Interviewer: The target is a bacterial Rieske (2Fe-2S) protein: MSEFVAVAQADSVAEGEGRTVEVRGRRFALWRVEGAFHAIDDACPHRGGPLGAGVLQDGRVHCPLHGWAFDPRTGACLSNPERPVACYPTKVEDGVVWIDLQSSQNV

The starting design is a 79-residue minibinder: GGEEEEEREEFARYEKFVFERIMKYINSKDRERGLKWGIRQLRIWLRYAPLSPEEREKKRRMLEEVRREREAVRRRKAQ

Structure prediction before any mutation:
Amino acid sequence: MSEFVAVAQADSVAEGEGRTVEVRGRRFALWRVEGAFHAIDDACPHRGGPLGAGVLQDGRVHCPLHGWAFDPRTGACLSNPERPVACYPTKVEDGVVWIDLQSSQNV
Amino acid sequence: GGEEEEEREEFARYEKFVFERIMKYINSKDRERGLKWGIRQLRIWLRYAPLSPEEREKKRRMLEEVRREREAVRRRKAQ
């Protein structure tokens, strides 16, 4: 069952930018890439760095601590394929970004 | 332990890589972008990175310096 929760105003996140959002005690990295929003777990599996505070380069989110690279669309870790993060469906309704907390996917 | 020292070494290598790239922007026509990136990165490192007290103090001073420089750049553009 899906469980969408509101996490941000869509116009508060510029193209190519991301941010850490917190809802119900859980932290997510919300990234805007090519007009679409993507949500992944915020904690890098390496040492817990906040992926929402990272840098987007060549379509990949880099953890600000050690630079591990993640595909924000899928949660795949290009730096270590055995250590992905969960990704979550998103939608925008009435200018608000929503994340589905129950439909996570690990790749 | 050895794992903590290895993590600090790994962070130091990435820190050097990021710092060098930020400095390229600061020394180019993209100076304000480099200053903005530097401020953001220093704030993240001060909050999350495994810093010694000396490293933390150095980064705090650097953050203050970069903020002052960015403000000076913005004031010149506004004139």

How does it sit?

Designer: All structures and binding outcomes here are computed predictions, not measurements. Two binder helices face the target. On the first, E7, E10, F11 and Y14 meet the target around R47 and P64 to G67, while R21 hydrogen bonds to target Q57. On the second, W37 rests against target V55, and I44 against target A53 and P64. Binder R40 and W45 hydrogen bond to the target backbone, and Y48 to target R27.

Interviewer: What does R8E+E10A+W45M do to the binder?

Designer: Predicted binding is weaker, so the start remains the working design. Binder E10 lay against target H66, W45 bonded to the target P64 backbone, and R8 had no steady partner. Methionine cannot donate that bond, which may matter, but the variant has no reliable placement to check.

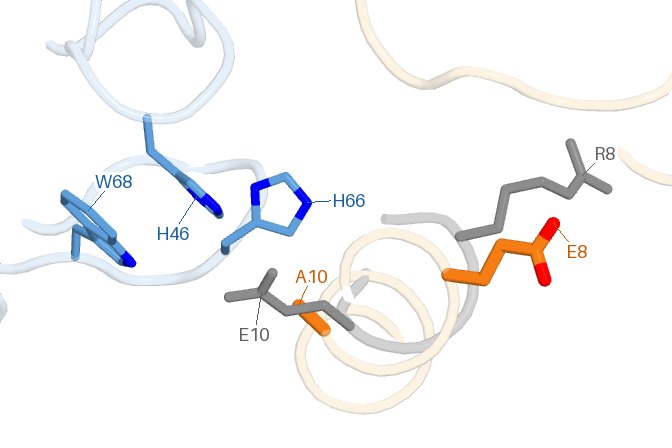
E10A+R8E laid onto the earlier pose near target H46, H66 and W68, with old side chains gray, new ones orange and target residues blue. Each close-up shows one of several predicted models, with close polar atoms joined by dashes; some don't hold up in repeat predictions, and the text doesn't count them.

Interviewer: And E6R+W37F+Y48R?

Designer: It outperforms in silico and becomes the working design. Binder R48 trades tyrosine's contacts with target R27 and P50 for a bond to the target G48 backbone and contact with L65. F37 still covers target V55, and R6 has no lasting contact. Elsewhere, binder E10 gains target W68 and F17 gains H62, while F11 leaves L65 and I44 leaves A53. No single substitution can take the credit.

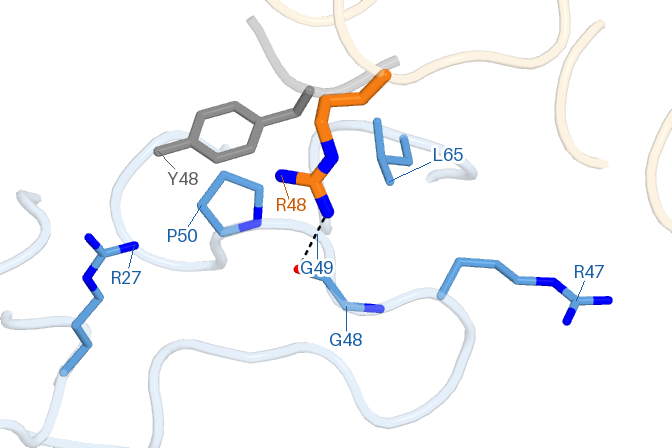
Y48R beside target R27, G48, P50 and L65.

Interviewer: How does E10G+D30R+G38L fare?

Designer: Predicted affinity is much lower, with no dependable pose. Glycine cannot keep E10's hydrogen bond to target W68. Binder D30 and G38 had no steady target contacts, though leucine might crowd the binder's own fold. The cause is unresolved.

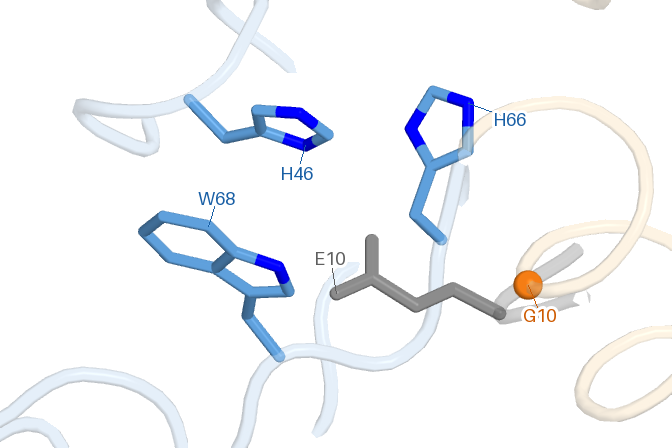
E10G near target H46, H66 and W68.

Interviewer: What about E10Y+F11Y+R40W?

Designer: That is a far poorer predicted binder, and its position is uncertain. Binder E10 bonded to target W68, F11 touched H66, and R40 bonded to the A53 backbone. Larger aromatic side chains may fit badly at any of these sites.

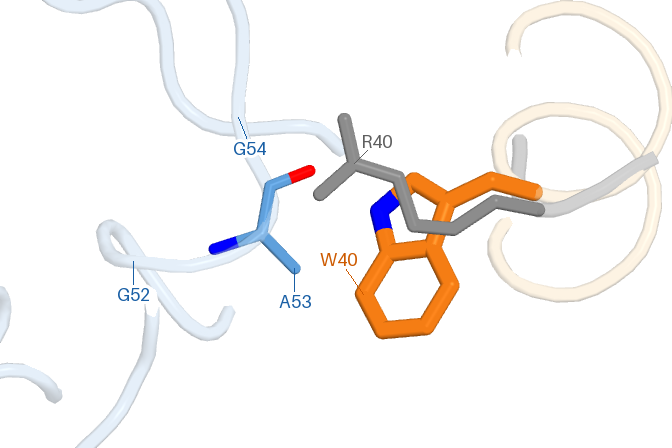
R40W overlaid on the earlier pose by target G52, A53 and G54.

Interviewer: And F11Y+R40M+R48H?

Designer: It underperforms badly in silico and finds no convincing placement. Both binder arginines bonded to the target backbone, at A53 and G48. Methionine lacks a side-chain donor and histidine has less reach, but F11Y, beside target H66, could also contribute.

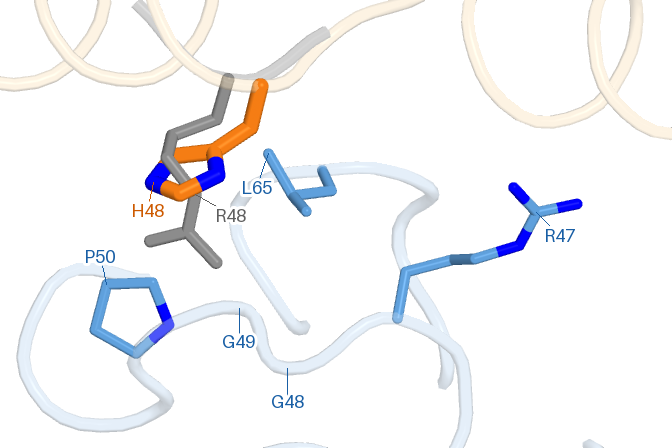
R48H with target R47 to P50 and L65.

Interviewer: What happens with F17R+Q41L+R48N?

Designer: Predicted binding is much weaker, and the new contacts cannot be trusted. Binder F17 lay across target V55, Q57 and H62, while Q41 and R48 bonded to the backbone of target P64 and G48. Putting charge into a packing site while removing or shortening donors could disturb both helices' contacts.

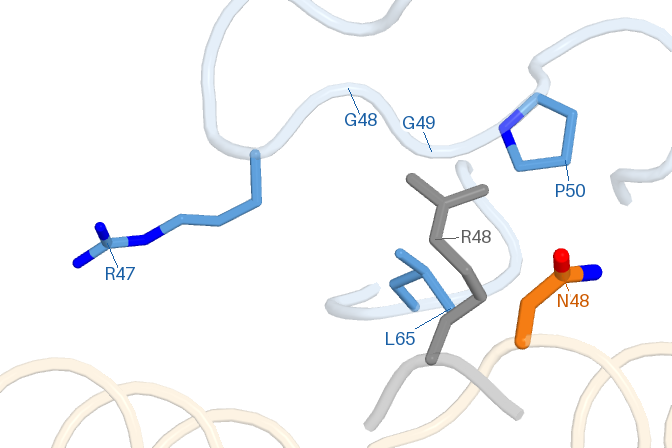
R48N near target G48, G49 and L65.

Interviewer: How about E3Y+Y14H+R33Y?

Designer: Predicted affinity is lower. Binder E3 and R33 formed salt bridges with target R47 and E17; the tyrosines keep those neighbors without pairing charges. H14 retains the old ring's contacts and adds a bond to the target C63 backbone. The lost salt bridges may outweigh that, although binder E10 and F11 also lose contacts.

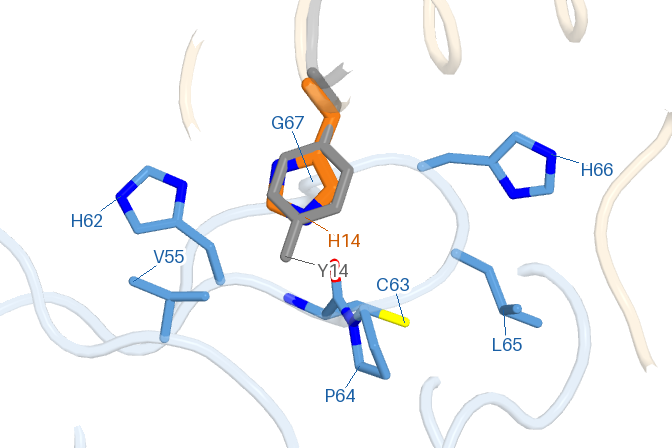
Y14H among target V55 and H62 to G67.

Interviewer: And Q41M alone?

Designer: The variant is a much poorer predicted binder, with no settled pose. Glutamine's amide donated a hydrogen bond to the backbone of target P64. Methionine is similar in size but cannot do this, suggesting that the polar group matters here.

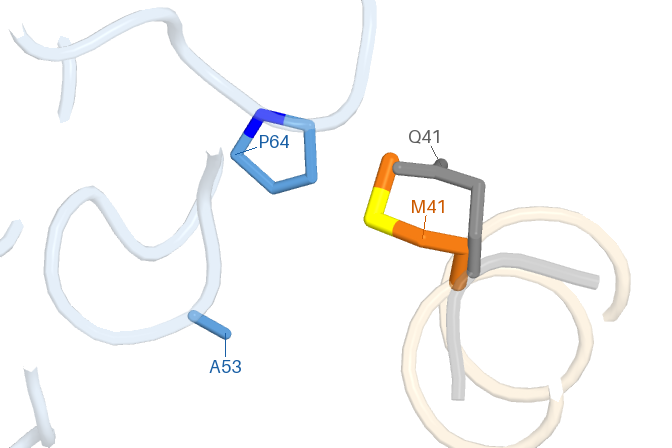
Q41M beside target A53 and P64.

Interviewer: What does F17L+V18A+A49G give?

Designer: Much stronger predicted binding, and all three carry forward. Binder L17 keeps target H62 but releases V55 and Q57, while A18 and G49 only graze target V55 and L65. Binder Y14 gains target V55, H62 and C63 as it leaves H66. Smaller neighbors may let that ring settle more snugly, though no substitution is isolated. Binder E10 also loses its bond to target W68, and F11 its contact with H66.

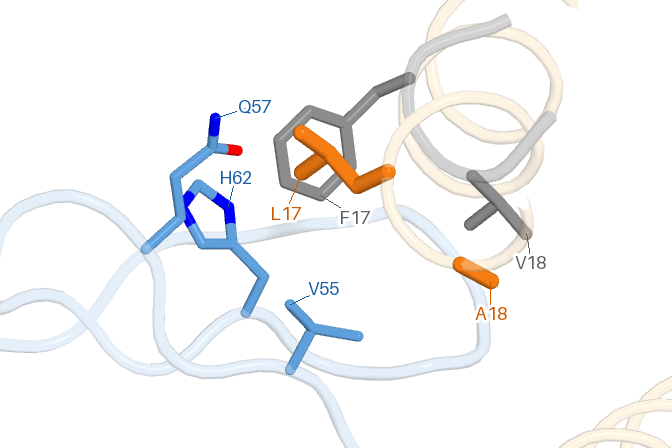
F17L+V18A facing target V55, Q57 and H62.

Interviewer: And Y14W+L17H+R48Y?

Designer: Predicted affinity is far lower, with no trustworthy arrangement. Binder Y14 was nestled among target V55, H62, C63, P64 and G67, where tryptophan may be too bulky. But L17's contact with target H62 and R48's bonds to the target backbone are at stake too.

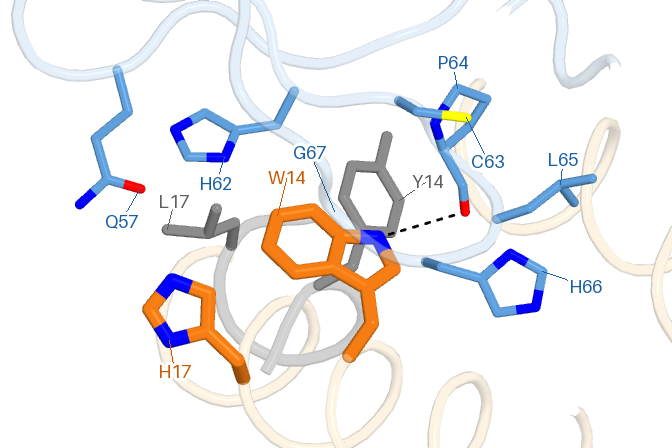
Y14W+L17H with target Q57 and H62 to G67.

Interviewer: What about E10G by itself?

Designer: It is a better predicted binder and becomes the working design. Glutamate leaned on target H66; glycine just brushes H66 and G67. Binder E3 gains a bond to target H46, and Y14 reaches G54, so removing the side chain may ease the helix's fit. The earlier loss with E10G therefore probably reflects its companions or the different background.

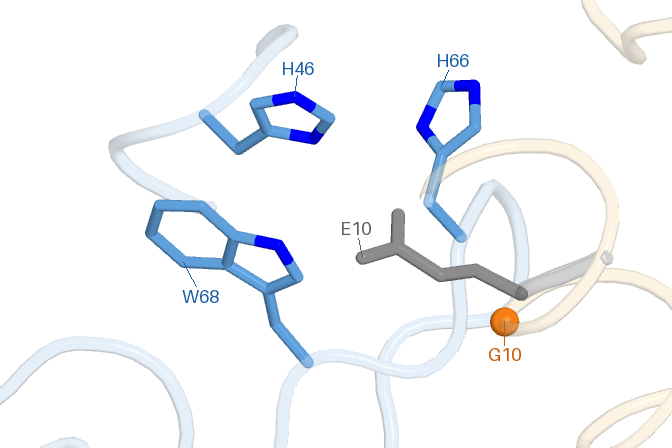
E10G alongside target H46, H66 and W68.

Interviewer: How does R21N+R33A+I44S compare?

Designer: It underperforms by a wide margin in silico and cannot be placed reliably. Binder R21 bonded to the target L56 backbone, R33 paired with E17, and I44 rested on P64. The shorter replacements plausibly sacrifice reach, charge and nonpolar contact together.

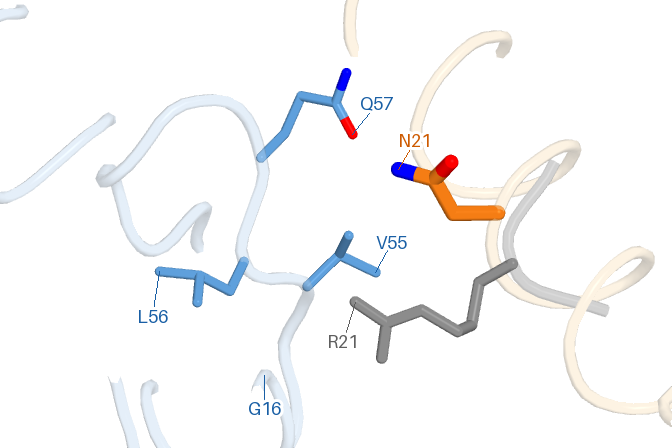
R21N superimposed on the earlier pose near target G16, V55, L56 and Q57.

Interviewer: And A12K+K29G+L46I?

Designer: Predicted affinity is higher, so these join the working design. None of these positions steadily touches the target before or after, and binder E3 loses its bond to target H46. The contacts do not explain the gain.

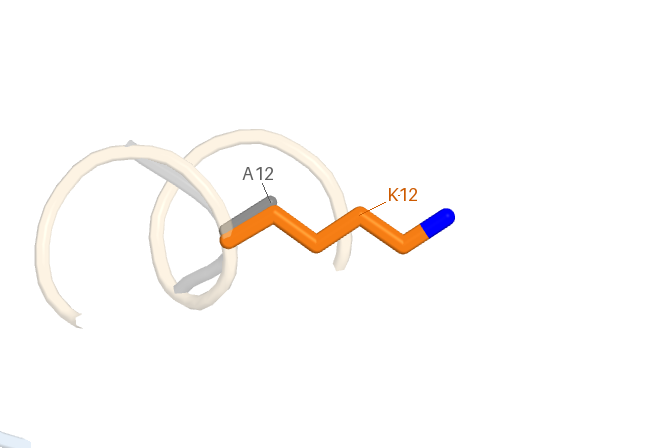
A12K, with no target residue close enough to draw.

Interviewer: What comes of R13P+F37Y+W45K?

Designer: Far weaker predicted binding, with no clear pose. Binder R13 had no stable partner, but proline can break a helix. F37Y adds a hydroxyl near nonpolar target V55, and W45K removes the indole that bonded to the target P64 backbone. Any could be responsible.

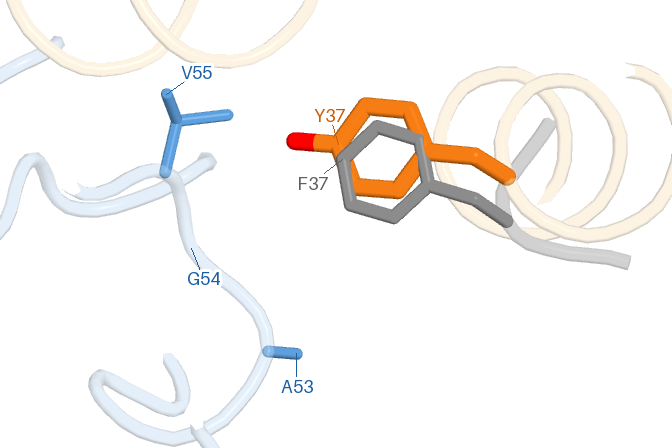
F37Y laid onto the earlier pose by target A53, G54 and V55.

Interviewer: And I44L?

Designer: Predicted binding is about the same, so I44 stays. Leucine keeps target P64 and adds target P50 and L65, while binder R40 loses target A53. Either aliphatic shape seems acceptable on this nonpolar patch.

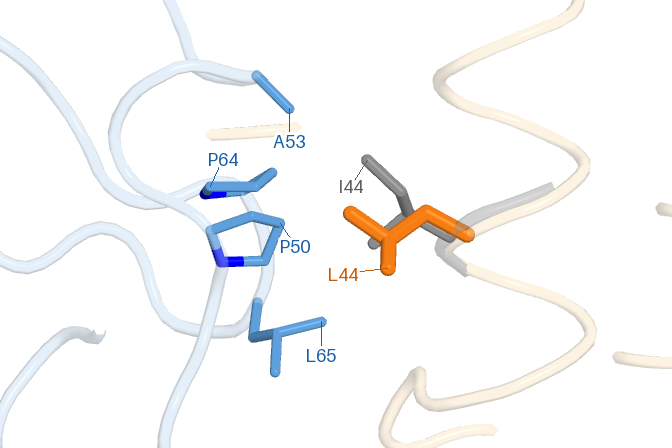
I44L among target P50, A53, P64 and L65.

Interviewer: What does R48Y do alone?

Designer: Predicted affinity is essentially unchanged, and R48 is retained. Tyrosine loses the backbone bonds to target R47 and G48 but still lies against target L65. Those bonds appear dispensable here, which shifts suspicion in Y14W+L17H+R48Y toward the other two substitutions.

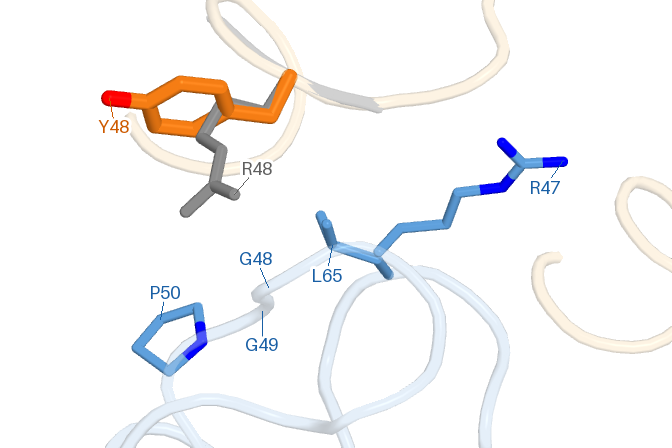
R48Y beside target R47, G48 and L65.

Interviewer: How about E3L?

Designer: It performs about equally in silico, and E3 stays. Glutamate only skimmed target H46, and leucine only skims target R47, so the position seems peripheral in this design.

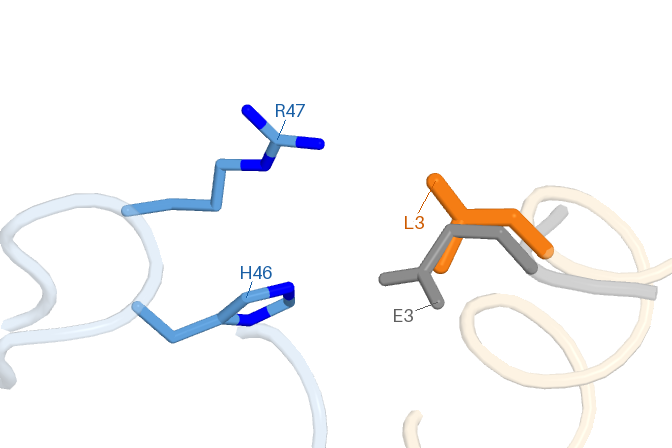
E3L near target H46 and R47.

Interviewer: And L17A+F37T+R40A?

Designer: It is a far poorer predicted binder, lacking a credible pose. Binder L17 covered target Q57 and H62, F37 covered V55, and R40 covered A53. Shrinking all three probably strips away too much contact surface.

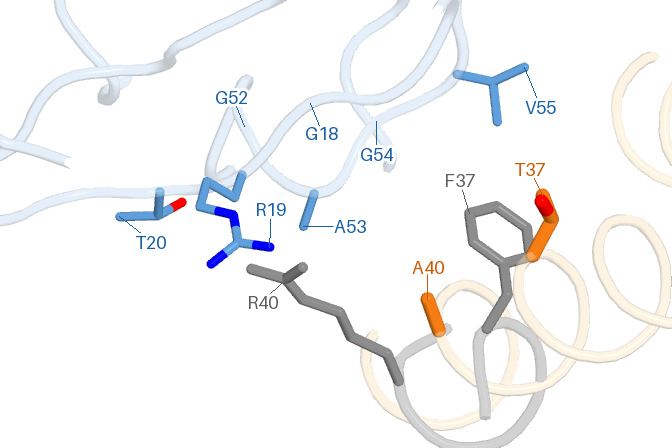
R40A+F37T with target T20, A53, G54 and V55.

Interviewer: Which design is best overall?

Designer: The one carrying E6R+E10G+A12K+F17L+V18A+K29G+W37F+L46I+Y48R+A49G. Its predicted binding is much stronger than the start's, and its interface is confidently modelled.

Its sequence is: GGEEEREREGFKRYEKLAFERIMKYINSGDRERGLKFGIRQLRIWIRRGPLSPEEREKKRRMLEEVRREREAVRRRKAQ

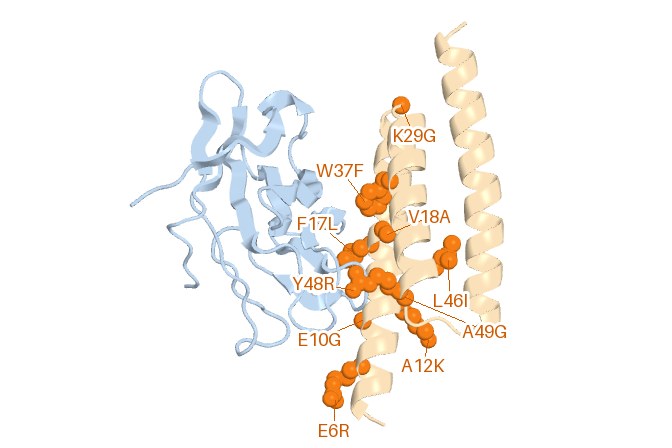
The final complex, with the target pale blue, the binder pale orange and side chains that differ from the start as orange spheres.

Interviewer: What does this target want from a binder?

Designer: The predictions favor close packing around target V55, H62 and P64, supported by hydrogen bonds to exposed backbone. On the binder, that means tyrosine at 14 with modest neighbors such as L17 and A18, glycine at 10, phenylalanine at 37, and isoleucine or leucine at 44. Among the donors, Q41 has the clearest support, though it now bonds to target A53 rather than P64. Binder R21 and W45 supply further backbone bonds, R40 lies against target A53, and E7 and R33 pair with target R47 and E17, but none of these is tested alone. Binder position 48 accepts arginine or tyrosine, both reaching target L65.

The predictions disfavor replacing Q41's amide with methionine. Less certainly, because the substitutions come in groups, they also argue against enlarging Y14, giving up salt bridges, putting proline in a helix or shrinking several packing residues at once.